Student: The target is the thioredoxin-like protein Clot from Arabidopsis thaliana: MTLKKVDANPSTLESSLQELKSDETSRSKINFILFLADNDPTTGQSWCPDCVRAEPVIYKTLEEFPEEVKLIRAYAGDRPTWRTPAHPWRVDSRFKLTGVPTLVRWDGDSVKGRLEDHQAHLPHLILPLLAPST

The starting antibody Fv, numbered sequentially along each chain, is: VH: EVQLVQSGAEVKKPGSSVKVSCKASGYTFTNYYMHWVRQAPGQGLEWIGEIDPYDDYTNYNQKFKDRATLTVDKSTSTAYMELSSLRSEDTAVYYCARNLSAMSLPKYLAIWGQGTLVTVSS VL: DIQMTQSPSSVSASVGDRVTITCKASQGINNRLAWYQQKPGKSPKLLIYAGGSLQSGVPSRFSDSGSGTDFTLTISSLQPEDFATYFCQQAYGLPVTFGGGTKVEIK

Modelled complex:
Amino acid sequence: MTLKKVDANPSTLESSLQELKSDETSRSKINFILFLADNDPTTGQSWCPDCVRAEPVIYKTLEEFPEEVKLIRAYAGDRPTWRTPAHPWRVDSRFKLTGVPTLVRWDGDSVKGRLEDHQAHLPHLILPLLAPST
Amino acid sequence: EVQLVQSGAEVKKPGSSVKVSCKASGYTFTNYYMHWVRQAPGQGLEWIGEIDPYDDYTNYNQKFKDRATLTVDKSTSTAYMELSSLRSEDTAVYYCARNLSAMSLPKYLAIWGQGTLVTVSS
Amino acid sequence: DIQMTQSPSSVSASVGDRVTITCKASQGINNRLAWYQQKPGKSPKLLIYAGGSLQSGVPSRFSDSGSGTDFTLTISSLQPEDFATYFCQQAYGLPVTFGGGTKVEIK
Repeated sequence: MTLKKVDANPSTLESSLQELKSDETSRSKINFILFLADNDPTTGQSWCPDCVRAEPVIYKTLEEFPEEVKLIRAYAGDRPTWRTPAHPWRVDSRFKLTGVPTLVRWDGDSVKGRLEDHQAHLPHLILPLLAPST
Repeated sequence: EVQLVQSGAEVKKPGSSVKVSCKASGYTFTNYYMHWVRQAPGQGLEWIGEIDPYDDYTNYNQKFKDRATLTVDKSTSTAYMELSSLRSEDTAVYYCARNLSAMSLPKYLAIWGQGTLVTVSS
Repeated sequence: DIQMTQSPSSVSASVGDRVTITCKASQGINNRLAWYQQKPGKSPKLLIYAGGSLQSGVPSRFSDSGSGTDFTLTISSLQPEDFATYFCQQAYGLPVTFGGGTKVEIK
């Protein structure tokens, strides 16, 4: 099954979430947000080693799931931007982000499950997030 | 292998300053906050502050803000802690310690230097 | 500043004993707690972080529990290498603050 990825940033995330909510093909009910560090523009690679470790594991786990999974990759900005206490995703009551990578199961309105940076690279923690809500 | 190697022990007189170095190796120096923590003989641990080597962004414990200065030299992957106006109460082992993760707000101190004893006596 | 109150200040125990150490925060810290082990003349060593995550290489006999303001480190079966001083640390806010320490000694 192909994992459907869309990229977002602090200025575009809300429109991406509204697009998921209104799109009939997103009725699969398996949506995730993966909060990530930006790539370093001088190297083209992420400046967050934890993101580099987690991304391939997350993509492989979600791609192997037999149903369609949609993923928004939410890039938090550069290092000074992320560090700011007023960062939109740190103050947003839905996310209250404390680190990247952070993997969130999204139901269209709210967070239904969450893995933080020390968890998001572990397949045995990702797999339960794919299960229906109990 | 990630290592933090600190400068050697120092004996100082009251009123002087000390500058302790912490050379990092085995990781990308600018990706992780560096912390400084001290421990007086037979006492607990006291956080002095942190520095982001990426752009020298610092946060200090208010107790030390007037006397402590944290700096880095990116070209040598070395962090420095300078403490001025030394008193006998500043006699302690001073540690540098690296943050566990690059991007987490919670500050966990995963890798520690060996410590530098600073003795302040007249 | 968030105060961390640790008890007891020392405990005498034998190899094989179950040892518990408590740590109380002056406010809720959202499970942002770490435990450190320090042997005489050595640097502290991170054992547990984020309220239950074992650092790499730390034996499974170390665990923590707790919520809100009250936290406990447990050593399920004390080994000779576990005689040390243990510190808790809150990671919720700045300044970072530590408990006063608990010395685990041979009985």

Tutor: Every structure and binding effect we discuss is computed, not measured.

Student: Would VH Y32F/Y54E bind the target better or worse than the starting sequence?

Tutor: Far worse, by prediction. Originally, VH Y32 rests against target P49, and VH Y54 against target R79 and P80. The variant has no reliable pose. Losing the ring at VH 54 may matter, but the two mutations cannot be separated.

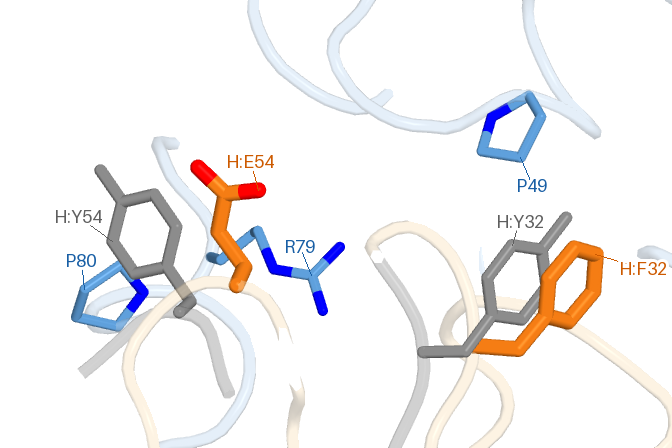
VH Y32F/Y54E with target P49, R79 and P80; old side chains are gray, new ones orange and target residues blue. In every panel, a dashed line is a polar contact in that particular model; the discussion ignores those that don't recur across predictions.

Student: What happens to binding with VH T30Y/D55W/L105Q?

Tutor: It probably deteriorates sharply, and no dependable pose emerges. VH T30 only grazes target R79, but VH D55 forms a salt bridge with target R83, and VH L105 packs against target R90 and T98. Removing that charge and that hydrophobic side chain could both hurt.

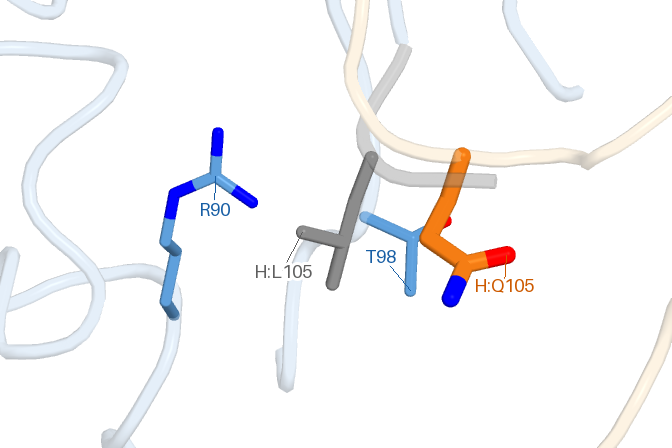
VH L105Q with target R90 and T98.

Student: Might VH N31D/Y54D/S104G bind more poorly?

Tutor: Yes, much poorer binding is expected, with the placement uncertain. Beforehand, the VH N31 backbone hydrogen-bonds to target R79, and VH S104 brushes target T98, G99 and D117. An acid again replaces the ring of VH Y54, while glycine may loosen CDR-H3.

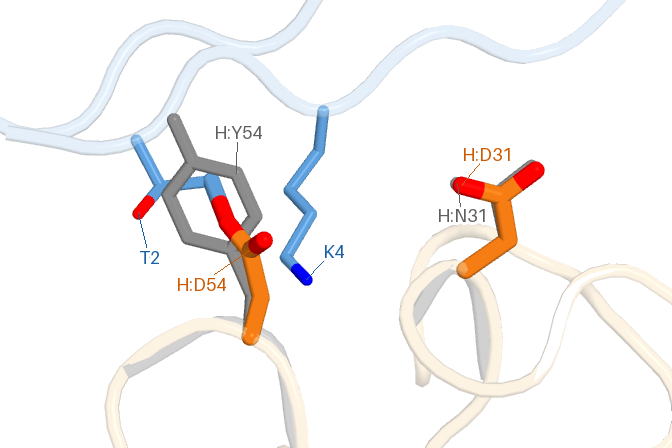
VH N31D/Y54D with target T2 and K4, the old binder overlaid on the new pose.

Student: Does VH M103F with VL S53H represent an improvement?

Tutor: No, a large predicted regression, without a trustworthy pose. VH M103 nestles among target W47, C48, W82 and V100, where a rigid ring may fit less well than flexible methionine. The hydrogen bond from VL S53 to target H118 is also at risk.

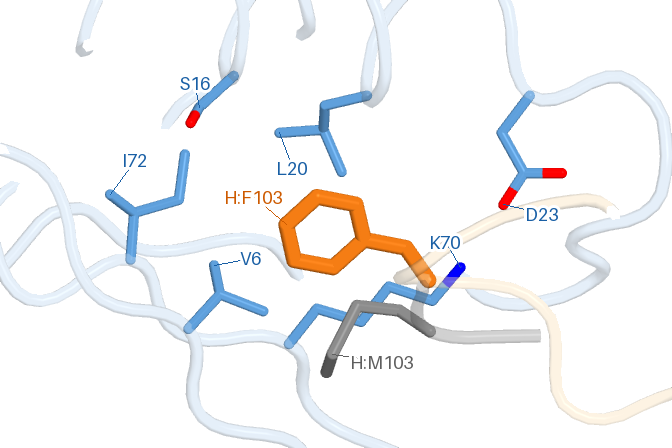
VH M103F with target V6, S16, L20, D23, K70 and I72, the old binder overlaid on the new pose.

Student: Is VH D55Y/S104R/L105W worth pursuing for binding?

Tutor: No, it should bind far worse. It removes an acid paired with target R83 and adds bulk near target T98. Crowding is plausible, though the new contacts cannot be determined.

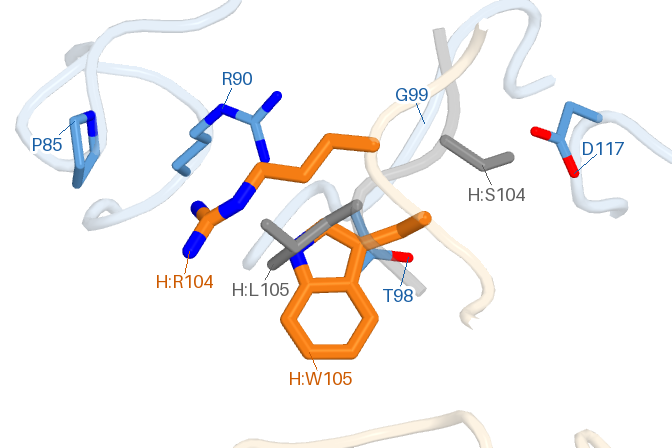
VH S104R/L105W with target P85, R90, T98, G99 and D117.

Student: Would VH N31H/S101L/L105P bind better or worse than the parent sequence?

Tutor: Neither; it is predicted to be about the same, so the starting sequence remains the parent. VH H31 adds contact with target P49, and VH L101 trades a hydrogen bond to target D117 for packing against D50, D117 and H118. VH P105 keeps its packing but, lacking an amide hydrogen, loses the backbone bond to target T98. VH M103 also loses target C48 and V100. Gains and losses may cancel.

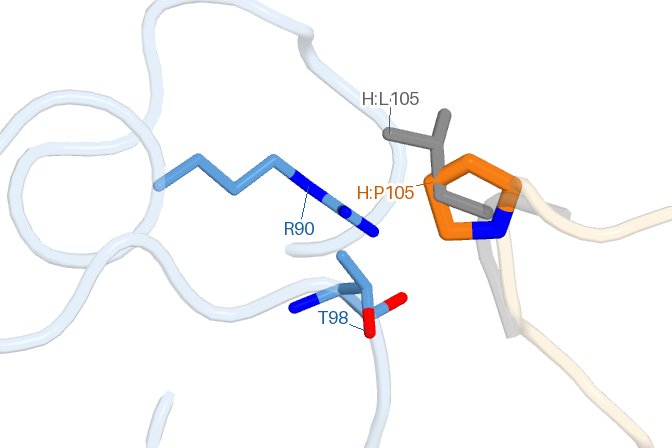
VH L105P with target R90 and T98.

Student: What happens when the binder carries VH Y57D/L105Q and VL Y49S?

Tutor: Binding probably falls steeply, and the pose is unresolved. VH Y57 lies against target R83, and VL Y49, a framework residue, against target H118. Removing both rings along with the VH L105 side chain likely sacrifices too much packing.

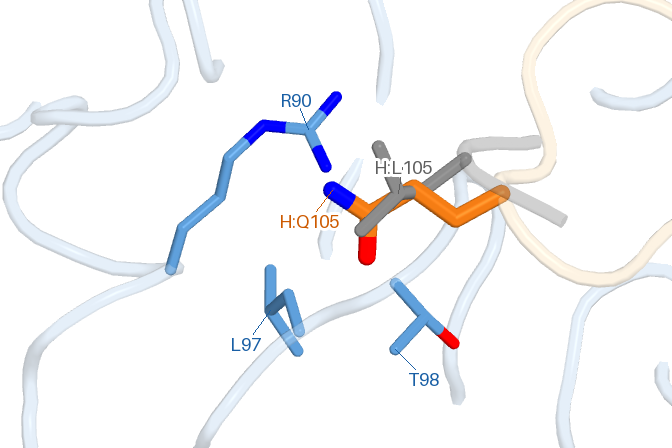
VH L105Q with target R90, L97 and T98.

Student: Might VH N31D/M103F with VL A91S bind more poorly?

Tutor: Yes, far poorer binding is expected, with no credible pose. VL A91 has no steady target contact to lose. Phenylalanine again replaces VH M103 beside target W47 and W82, making it a suspect, although it never appears alone.

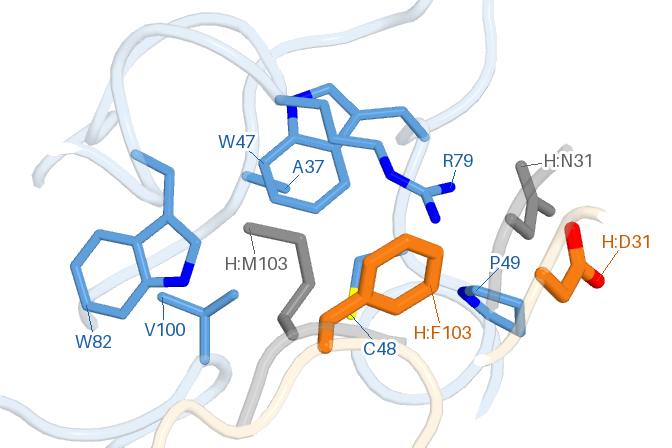
VH N31D/M103F with target A37, W47, C48, P49, R79, W82 and V100.

Student: Does VH Y57K/A102H/L105K improve binding?

Tutor: No, the prediction is a severe regression with an unreliable pose. The lysines replace residues lying against target R83 and R90, inviting repulsion. Histidine may also be too large where VH A102 meets target P49 and R79.

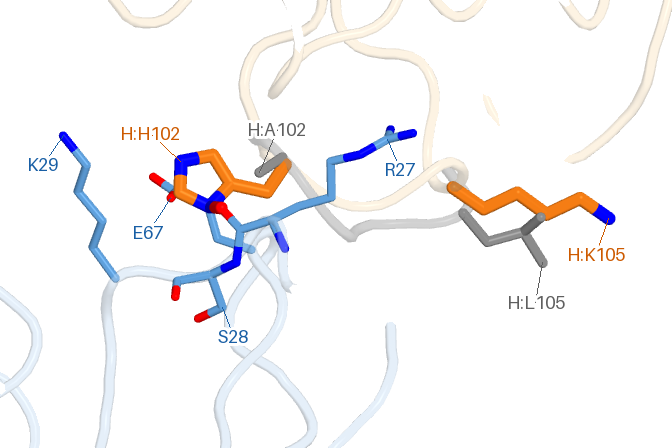
VH A102H/L105K with target R27, S28, K29 and E67, the old binder overlaid on the new pose.

Student: Is VH N31H/Y33I/P106I worth pursuing?

Tutor: Yes, it is predicted to bind better and becomes the parent sequence. VH H31 keeps the backbone bond to target R79 and, along with VH Y54, gains contact with target W47. VH I106 packs against target T98, which proline only brushed. VH I33 skims target R79, much as tyrosine did. Added packing may explain the gain, but no single mutation can claim it.

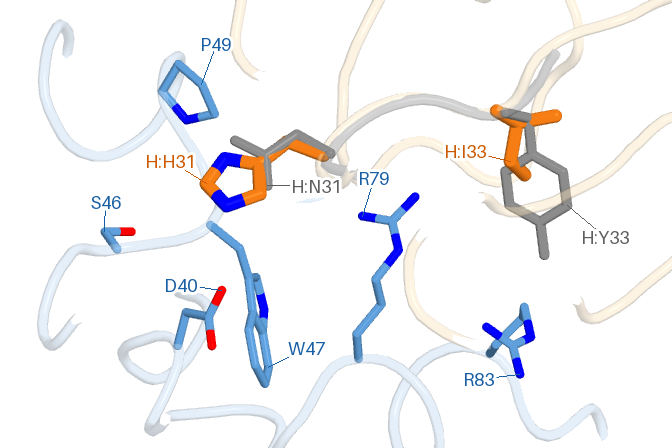
VH N31H/Y33I with target D40, S46, W47, P49, R79 and R83.

Student: Would VH D52W/S101H/L105Y bind better or worse than this parent sequence?

Tutor: Much worse, by prediction, with no settled pose. Tryptophan cannot replace the salt bridges from VH D52 to target R79 and R83. The other new rings might crowd target D117 and T98.

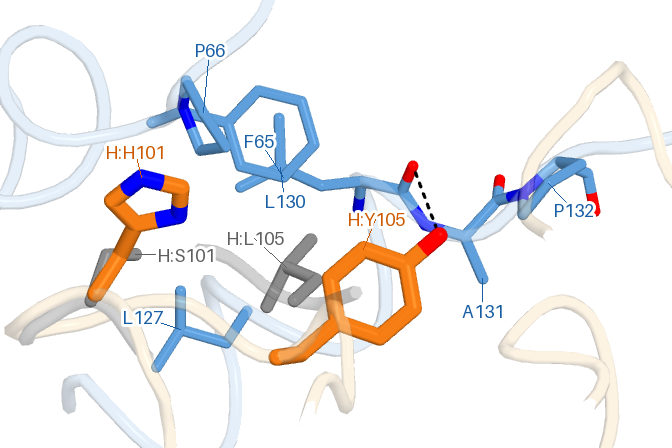
VH S101H/L105Y with target F65, P66, L127, L130, A131 and P132, the old binder overlaid on the new pose.

Student: What happens with VH H31D/I33D/L100I?

Tutor: Binding probably stays level, so the parent sequence stands. VH D33 gains a salt bridge to target R79. VH D31 keeps the backbone bond while shifting from target W47 to P49, and VH 100 still makes no steady contact. Elsewhere, new backbone bonds reach target D50 and V100, but VH M103 loses target W47 and VL S53 its bond to target H118, perhaps offsetting the gains.

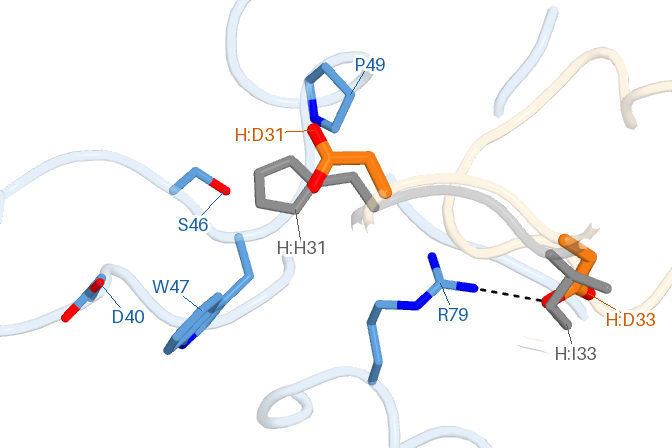
VH H31D/I33D with target D40, S46, W47, P49 and R79.

Student: Might VH Y54D/S104G/I106P bind more poorly?

Tutor: Yes, a large loss is expected, and the placement is doubtful. The mutations remove the VH Y54 ring from target W47, R79 and P80, and the VH I106 side chain from target T98. Despite the nearby arginine, VH 54 seems to need packing surface more than negative charge.

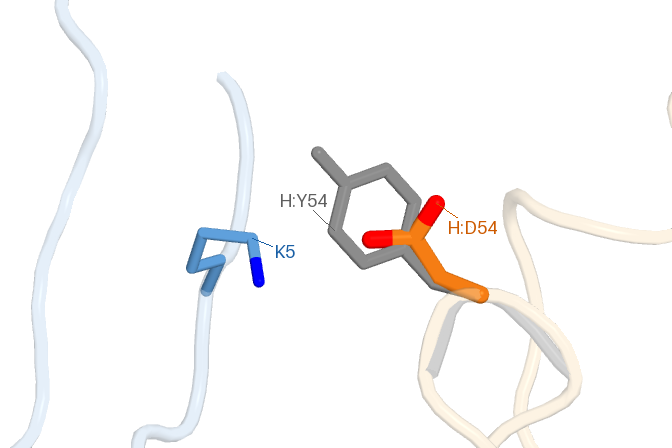
VH Y54D with target K5, the old binder overlaid on the new pose.

Student: Does VH D56S/S101L represent an improvement?

Tutor: Yes, a large predicted improvement, giving a new parent sequence. VH S101 only grazes target D50 and D117 in the previous parent; leucine packs against both and against target H118. Hydrogen bonds also appear from the VH A102 backbone to target D50 and from VH S104 to target D117. Leucine plausibly fills spare room. However, it gave no net gain alongside VH N31H/L105P, and VH D56S may contribute despite making no steady contact.

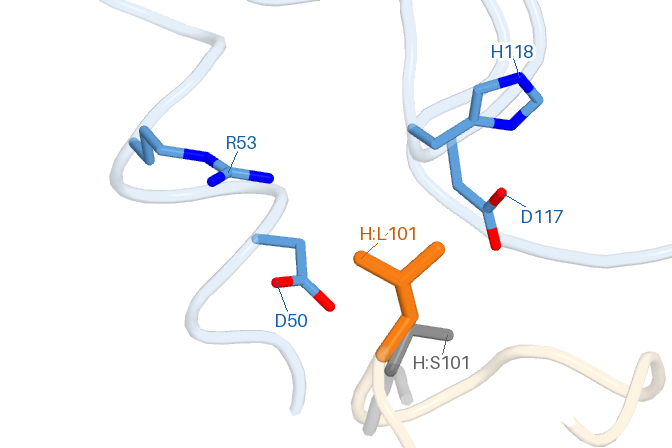
VH S101L with target D50, R53, D117 and H118.

Student: Is VH H31N with VL Y92L worth pursuing?

Tutor: Not for binding, which is predicted to be unchanged, so neither is kept. Both residues at VH 31 touch target P49 and bond to target R79 through the backbone, which may explain the tolerance. VL 92 makes no steady contact either way, though VL R32 gains a salt bridge to target E116.

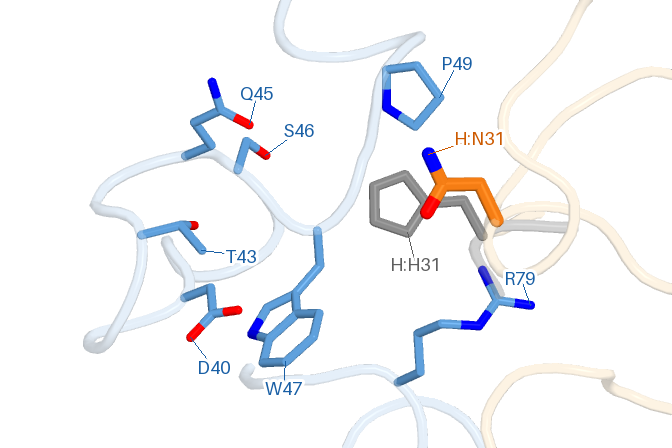
VH H31N with target D40, T43, Q45, S46, W47, P49 and R79.

Student: Would VH H31L/D52Q/Y57E bind better or worse than the parent sequence?

Tutor: Far worse in the prediction, with no convincing pose. Neutral glutamine gives up the VH D52 salt bridges to target R79 and R83, and VH Y57E removes a ring from R83. Either could hurt; the effect of VH L31 beside target P49 is unclear.

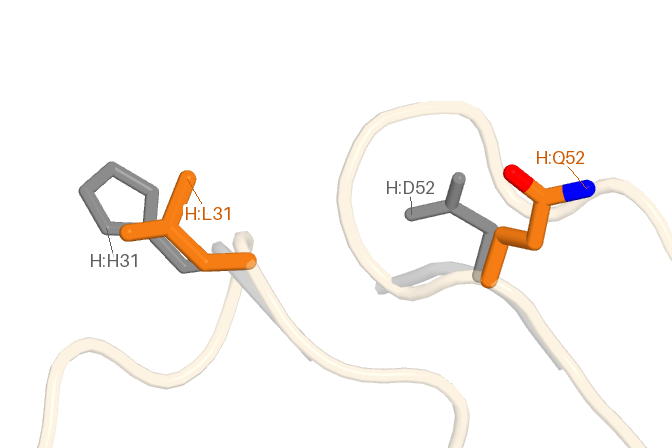
VH H31L/D52Q, the old binder overlaid on the new pose, with no target residue near enough to draw.

Student: What happens with VH N99Q and VL Y92L/G93V?

Tutor: Binding probably improves, and this becomes the parent sequence. None of these positions steadily touches the target, before or after. VH L101 loses target D50, and VL R32 pairs with target E116, but that bridge appeared earlier without a gain. The contacts do not explain this result.

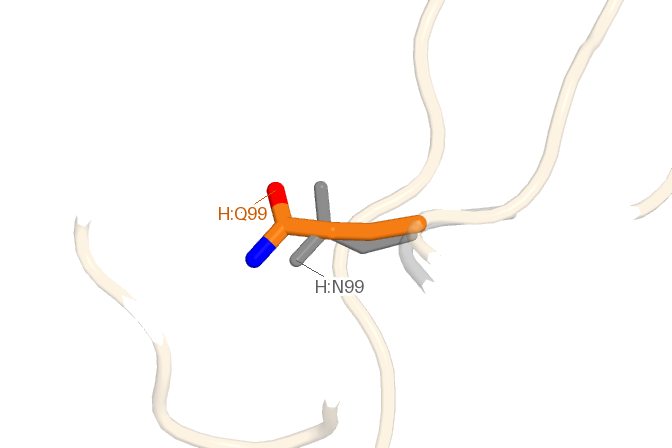
VH N99Q, with no target residue near enough to draw.

Student: Might VH A102E with VL Y49L bind more poorly?

Tutor: Yes, much poorer binding is expected, with no dependable pose. VH A102 sits against target P49, its backbone bonded to target D50 and R79. Glutamate could crowd that spot and repel D50, while VL Y49L removes the ring against target H118.

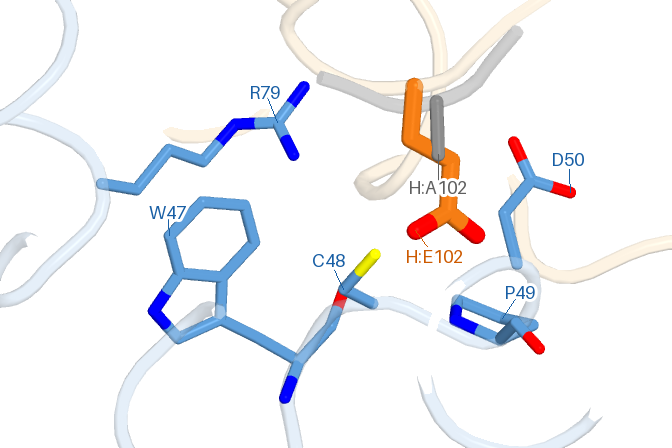
VH A102E with target W47, C48, P49, D50 and R79.

Student: Which design is best overall?

Tutor: The one carrying VH N31H/Y33I/D56S/N99Q/S101L/P106I and VL Y92L/G93V, predicted to bind far better than the start: VH: EVQLVQSGAEVKKPGSSVKVSCKASGYTFTHYIMHWVRQAPGQGLEWIGEIDPYDSYTNYNQKFKDRATLTVDKSTSTAYMELSSLRSEDTAVYYCARQLLAMSLIKYLAIWGQGTLVTVSS VL: DIQMTQSPSSVSASVGDRVTITCKASQGINNRLAWYQQKPGKSPKLLIYAGGSLQSGVPSRFSDSGSGTDFTLTISSLQPEDFATYFCQQALVLPVTFGGGTKVEIK

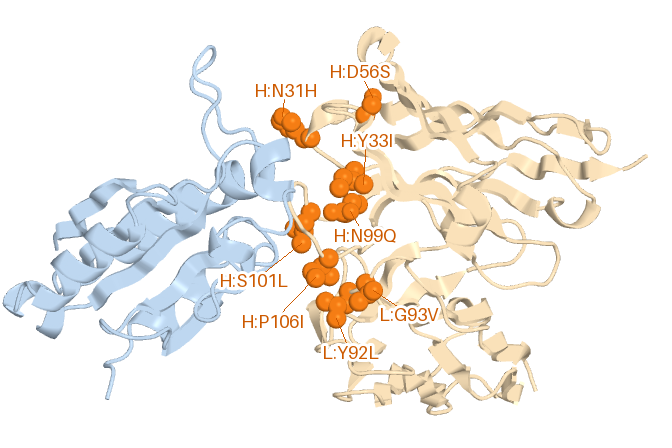
The final complex, with the target pale blue, the binder pale orange and side chains that differ from the start as orange spheres.

Student: What does this target want from a binder?

Tutor: The predictions favor a largely hydrophobic CDR-H3. That means leucine at VH 101 against target D117 and H118, small alanine at VH 102 beside target P49, flexible methionine at VH 103 among target W47, C48, W82 and V100, and aliphatic residues at VH 105 and 106 against target T98.

Around target R79 and R83, they favor acids at VH 52 and 55 and tyrosines at VH 54 and 57. At the edges, VH Y32 meets target P49, VL Y49 meets target H118, and VL R32 pairs with target E116. VH 31 bonds through its backbone and accepts several side chains.

They disfavor removing those acids or rings, enlarging VH 102, and placing phenylalanine at VH 103 or polar or aromatic residues at VH 105. Since every trial combines mutations, each preference remains an inference.